Student: The target is a flavin reductase like domain-containing protein from Bacteria candidate phyla: MKKTSDIGKYYYCFPQTVAMIGVQKNIMPAAWHTPISADPALYGVLISPKRYTYELLMKENGFTVCFLDVNYAPLCAQTGSTSGRIVDKMKTFNITYTRAEKVNGPILENSYAAYECEKFDVQEYGDHFLFVGKIVLLHFQEGIVDNDRLTDEKKIAPMLYFGKDRYITTDPHRLKIYKRSFN

The starting binder is a nanobody of 125 residues: DVQLVESGGGLVNPGGSLRLSCAASGRPVSSFIMGWFRQAPGKEREFVVAIFPRGHILDAVSLEGRFTISRDNAKNTVYLQINSLRPEDTAVYYCASKDPKNGNGVRLSGGFDYWGQGTLVTVSS

The two are predicted to dock like this:
Amino acid sequence: MKKTSDIGKYYYCFPQTVAMIGVQKNIMPAAWHTPISADPALYGVLISPKRYTYELLMKENGFTVCFLDVNYAPLCAQTGSTSGRIVDKMKTFNITYTRAEKVNGPILENSYAAYECEKFDVQEYGDHFLFVGKIVLLHFQEGIVDNDRLTDEKKIAPMLYFGKDRYITTDPHRLKIYKRSFN
Amino acid sequence: DVQLVESGGGLVNPGGSLRLSCAASGRPVSSFIMGWFRQAPGKEREFVVAIFPRGHILDAVSLEGRFTISRDNAKNTVYLQINSLRPEDTAVYYCASKDPKNGNGVRLSGGFDYWGQGTLVTVSS
């Protein structure tokens, strides 16, 4: 195994789930996001202050997080390469959405799952801000995500970012199940 | 320790403007997250605005840009400029600071380390 203290773009070493972060009428793809807490239900997204989404998040009470099938990777490339400061992305890319109920942001129609998040905490970490939101409403597509919140691996191809404009997904034929013992 | 003293509150007419001051003693205001909160009678304390050590500003959405935070490092003072005052802006306004060592961020429900005693703003109806 090679080792180096020249860190570089360490975040290319593993595939990352892509989510669409929404505020007002703007969306932006993000690979840097994570669950923070189960109870209370907290979710974090990391946004550079160079992005228009950052400006909106610093002024809005919340945001949305939408998860799309890998077939929507062209939409991620399009929305990620343009600024909502200048472009109405929804009209320009013909994006169908509804307005969120609890926060000022879009729920993309083609999402298989989405969160409405009220801002809980805002932290500065180097060249990014971590926006932590309390999940106050969960959207999910019946038949793809069940009532236990389990996603059917055969019905969606999750969008994973593999760096340098490469998108990858999973192979459900390679699913493995190992029941854990808590004893 | 850091001590914070608010001033500049008073009675104002609707549509008017007011500038609140928060004089800090001890450590520089530029080394803290500095924020303003307010509490109307019978209501919970609510977040208004904050400025991070590097100058990033976090606003409350309900205030529609009428509230502006600034700081004067030479006077070790933070200001809150309130424009287009409305009767619903009537509240006690609190200055607060958070040491970034305790997290370089804002918990919108509070969680600041040091608080002033507050200054009352009354907007006549």

How does it sit on the target?

Tutor: With each chain numbered sequentially, CDR3 runs along a target strand. Binder N104, V106 and L108 make backbone hydrogen bonds with target E124, V122 and F120, and binder R107 forms a salt bridge with target D121. In CDR2, F52, H56 and L58 lie across target strands and the helix carrying Y54 and M58, while binder R54 pairs with target E124. Every structure and binding outcome here comes from computation, not experiment.

Student: Claim: the variant with R to N at position 107 and the starting design, our baseline, bind about equally. True or false?

Tutor: False; it is predicted to bind worse. Binder R107 rests against target F120 and D121 and pairs with the aspartate's charge. Asparagine is shorter and neutral, so losing the salt bridge is a likely cause, though the variant has no reliable pose to confirm it.

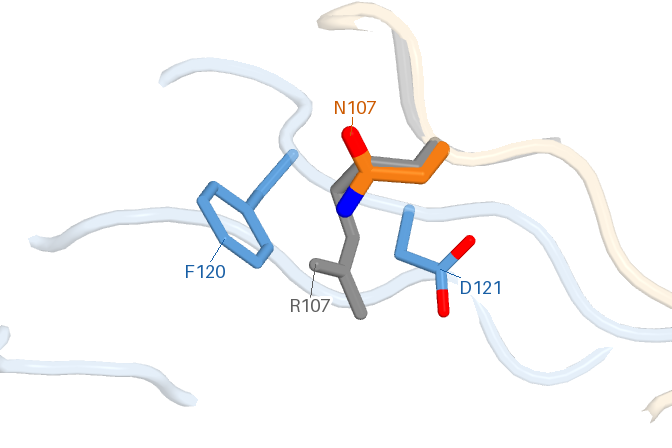
R to N at position 107, with the old side chain gray, the new one orange, and target F120 and D121 blue. The close-ups each come from a single predicted structure, whose polar contacts are dashed; a bond that most other predictions lack is treated as absent in the text.

Student: Help me understand how V to D at position 106 affects recognition.

Tutor: Predicted recognition suffers greatly. Binder V106 pairs its backbone with target V122, and the variant cannot be placed with confidence. Aspartate favors strand geometry less than valine and is costly to bury, either of which could undermine that pairing.

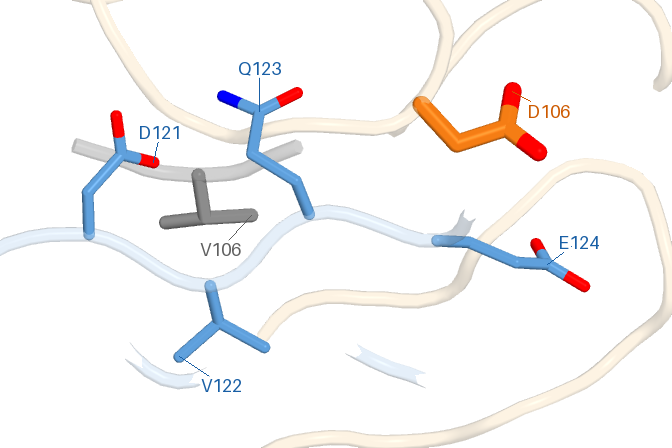
V to D at position 106, overlaid on the baseline pose, with target D121, V122, Q123 and E124.

Student: Does F to V at position 52 raise, lower or preserve binding?

Tutor: It lowers predicted binding sharply. The ring of binder F52 lies against target E124 and F129. No dependable pose emerges with valine, which is probably too small to cover that surface.

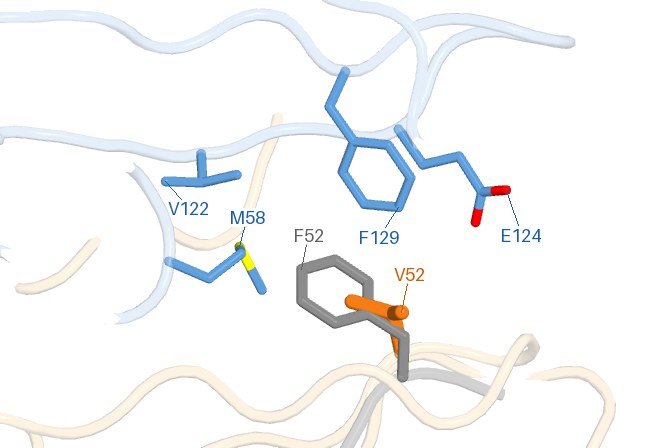
F to V at position 52, with target M58, V122, E124 and F129.

Student: True or false: a variant with L to A at position 58 and L to P at position 108 binds about as well as the baseline.

Tutor: False; it is expected to bind far worse, and its placement is uncertain. Binder L58 contacts target M58 and V122, a hydrophobic patch alanine could hardly fill. Binder L108 touches target K119 and pairs backbones with F120, whereas proline lacks an amide hydrogen and fits strands poorly. Either substitution could be responsible.

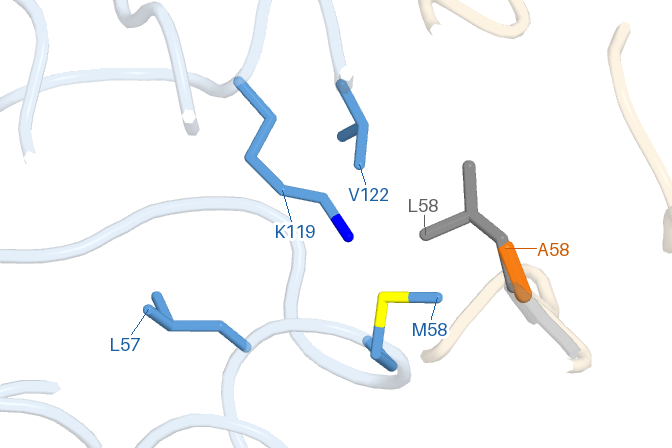
L to A at position 58, overlaid on the baseline pose, with target L57, M58, K119 and V122.

Student: I wonder what F to I at position 52 with V to T at position 106 does to recognition.

Tutor: It suffers badly in the prediction, with no trustworthy pose. Isoleucine removes the aromatic ring beside target F129, and threonine keeps valine's branching but adds a hydroxyl near target V122. The earlier valine result makes position 52 a suspect without clearing threonine.

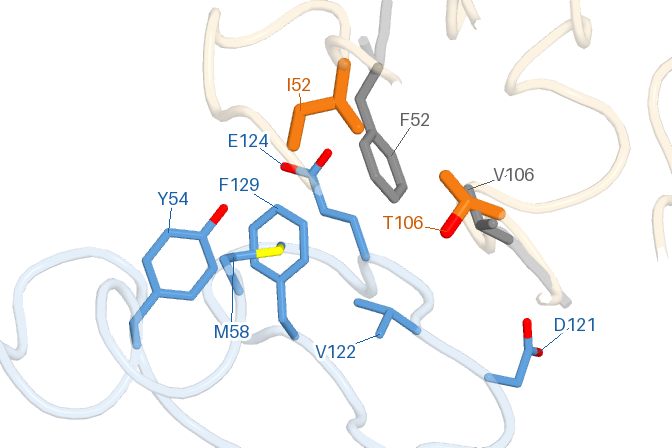
F to I at position 52 and V to T at position 106, with target V122, E124 and F129.

Student: Indicate whether H to N at position 56 with N to S at position 104 raises, lowers or preserves binding.

Tutor: The pair lowers computed binding greatly. Binder H56 sits against target P49 and F129 and hydrogen bonds to Y54, while binder N104 hydrogen bonds with target Q123 and E124. The replacements stay polar but are smaller and may not reach these partners. Their contacts are unresolved, and their effects cannot be separated.

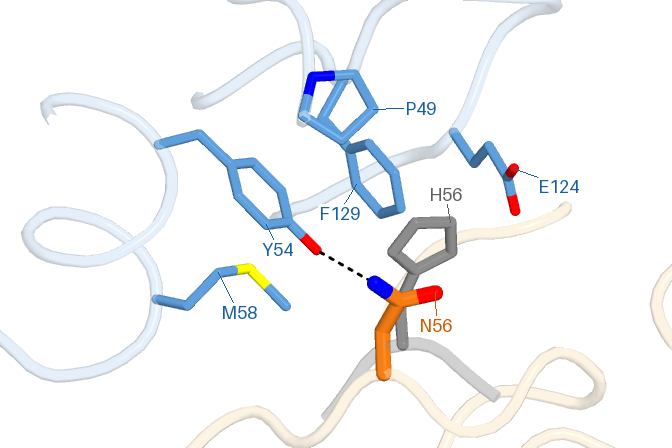
H to N at position 56, with target P49, Y54 and F129.

Student: Claim: L to F at position 58 with R to S at position 107 leaves binding about equal. True or false?

Tutor: False; modelled binding is far worse, without a settled pose. Serine cannot keep the salt bridge to target D121, and a rigid phenylalanine may fit poorly where leucine meets target M58 and V122. Both may contribute.

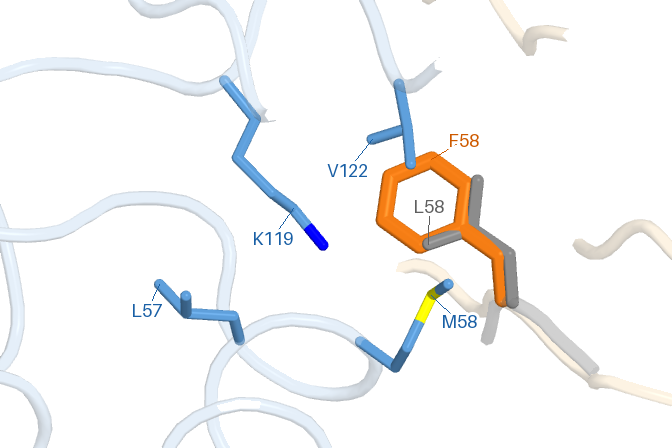
L to F at position 58, with target L57, M58, K119 and V122.

Student: How does recognition respond to F to L at position 32 with L to M at position 108?

Tutor: It is predicted to improve, and this variant becomes the baseline. Binder M108 keeps leucine's contact with target K119 and its backbone bond to F120, and now also packs against F120. The longer, flexible methionine may follow the strand's surface better. Binder position 32, in CDR1, has no persistent target contact with either residue, but it could act indirectly, so the gain belongs to the pair.

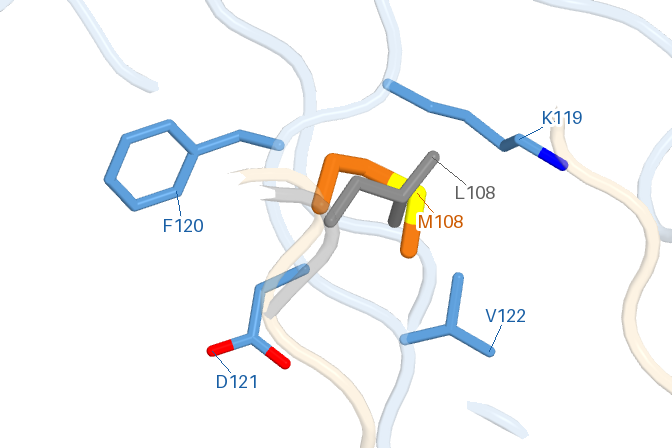
L to M at position 108, with target K119, F120, D121 and V122.

Student: Does F to Q at position 52 with V to M at position 106 raise, lower or preserve binding?

Tutor: It lowers predicted binding steeply, and no convincing pose appears. Glutamine puts a polar amide where the binder's ring meets target E124 and F129. Methionine is hydrophobic but lacks valine's compact branching, which may support the pairing with target V122. Neither effect is isolated.

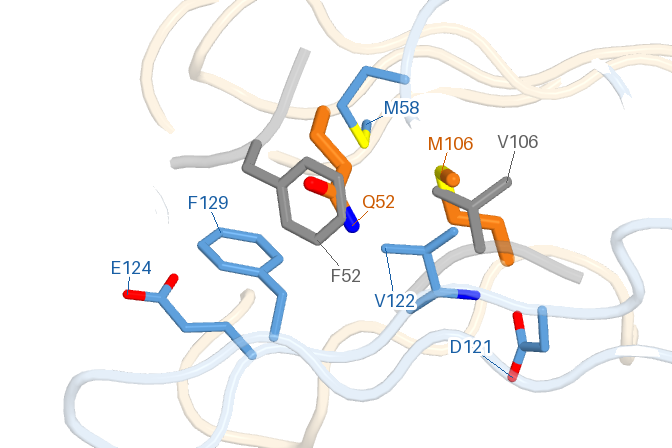
F to Q at position 52 and V to M at position 106, with target V122, E124 and F129.

Student: True or false: L to W at position 58 with M to L at position 108 roughly matches the baseline.

Tutor: False; the variant is predicted to bind far worse, and its contacts cannot be assigned. Restoring leucine presumably gives up the added packing on target F120. Since the starting design docks with L108, the stronger suspicion is that tryptophan crowds target M58 and V122, but that remains an inference.

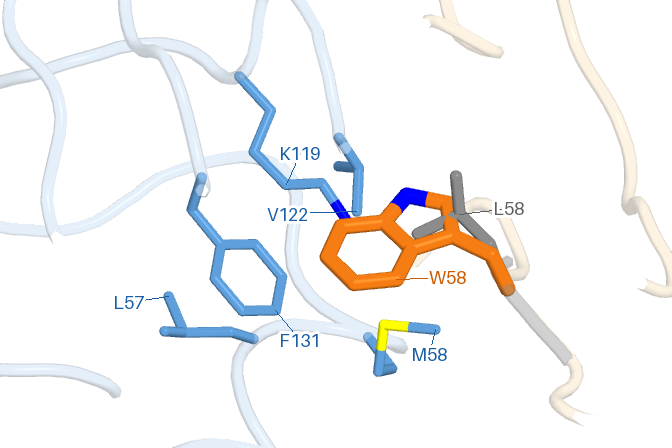
L to W at position 58, overlaid on the baseline pose, with target L57, M58, K119, V122 and F131.

Student: Help me understand the effect of G to D at position 105 on recognition.

Tutor: Modelled recognition suffers severely. Binder G105 makes a backbone hydrogen bond to target Q123, on a strand that also carries the acidic D121 and E124. Another negative charge may be repelled there, although the variant's position is too uncertain to show it.

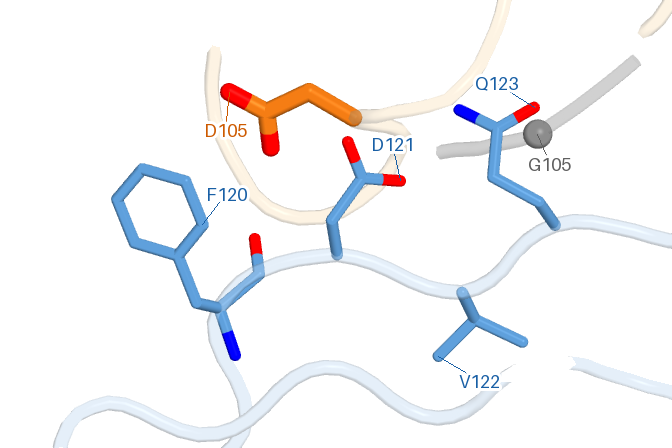
G to D at position 105, overlaid on the baseline pose, with target F120, D121, V122 and Q123.

Student: Indicate whether I to T at position 57 with V to I at position 106 raises, lowers or preserves binding.

Tutor: It lowers expected binding by a wide margin. Binder I57, in CDR2, only grazes target M58, and isoleucine at 106 could in principle keep the backbone bond to target V122. With no reliable new pose, the contacts do not explain so large a loss.

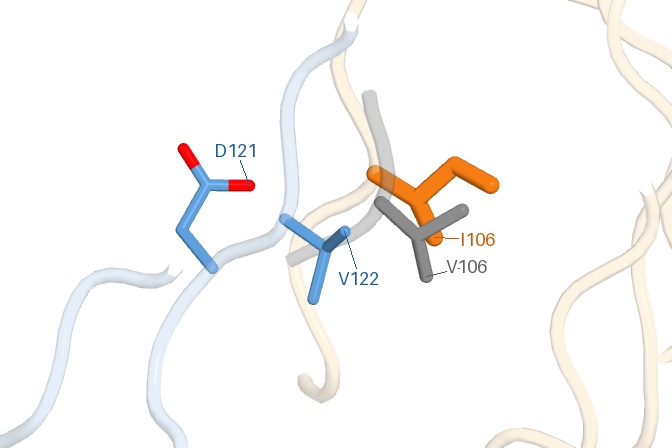
V to I at position 106, with target D121 and V122.

Student: Claim: the variant with D to V at position 59 and the baseline bind about equally. True or false?

Tutor: False; it is predicted to bind better and becomes the baseline. In the outgoing baseline, binder D59 in CDR2 has backbone hydrogen bonds with target M58 and K119. Valine keeps the M58 bond, loses the K119 bond and rests against target K59, as aspartate does in the starting design. A nonpolar side chain may suit the hydrocarbon stem of that lysine better, particularly as aspartate forms no salt bridge with it.

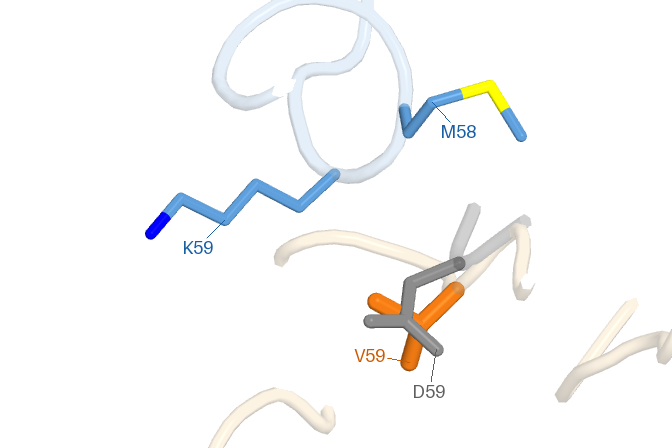
D to V at position 59, with target M58 and K59.

Student: I wonder how G to K at position 105 with F to L at position 112 affects recognition.

Tutor: Predicted recognition improves, and both substitutions join the baseline. Binder K105 forms a salt bridge with target D121 and lies along Q123. Elsewhere, binder F52 gains contact with target V122, while binder N104 loses its backbone bond to target Q123. Position 112, in CDR3, has no lasting target contact before or after. Charge complementarity would explain both this result and the aspartate result at 105, though L112 may share the credit.

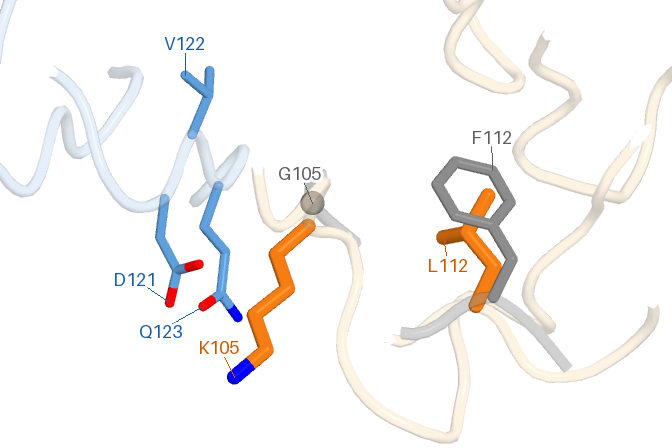
G to K at position 105 and F to L at position 112, with target D121, V122 and Q123.

Student: Does K to G at position 105 with R to N at position 107 raise, lower or preserve binding?

Tutor: It lowers computed binding greatly, so the baseline stays. Binder G105 and N104 regain their backbone bonds to target Q123, and binder N107 hydrogen bonds to target D121 and the F120 backbone. However, the salt bridges to D121 disappear, as does the contact between binder F52 and target V122. Neutral hydrogen bonds seem a poor replacement for positive charge here.

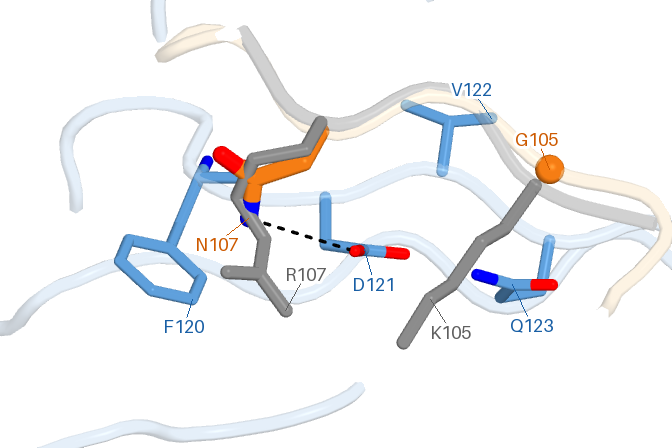
K to G at position 105 and R to N at position 107, with target F120, D121, V122 and Q123.

Student: Which design is best overall?

Tutor: It is this one: DVQLVESGGGLVNPGGSLRLSCAASGRPVSSLIMGWFRQAPGKEREFVVAIFPRGHILVAVSLEGRFTISRDNAKNTVYLQINSLRPEDTAVYYCASKDPKNGNKVRMSGGLDYWGQGTLVTVSS

It carries F to L at position 32, D to V at position 59, G to K at position 105, L to M at position 108 and F to L at position 112. It is predicted to bind far better than the start, with a confidently modelled interface.

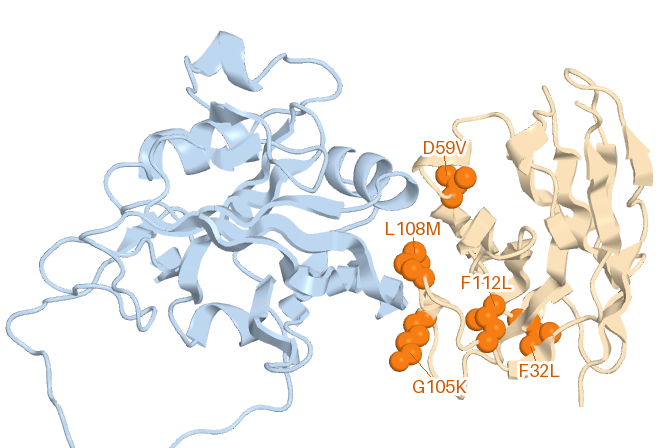
The final complex, with the target pale blue, the binder pale orange and the side chains that differ from the start as orange spheres.

Student: What does this target want from a binder?

Tutor: The predictions favor a CDR3 that pairs its backbone with the target strand from F120 to E124. That means keeping binder N104 and V106, offering positive K105 and R107 to target D121, and placing flexible, hydrophobic M108 against target K119 and F120.

In CDR2, they favor aromatic F52 and H56 against target F129, medium-sized hydrophobic L58 against target M58 and V122, and nonpolar V59 beside target K59. Binder R54 pairs with target E124, and framework V61 touches target E60 and N61, though no variant tests either.

They disfavor aspartate at binder positions 105 and 106, losing the ring at 52 and losing the charge at 107. Resizing L58, shrinking H56 or N104, putting proline at 108 and otherwise replacing V106 also look risky, although that evidence comes only from paired substitutions.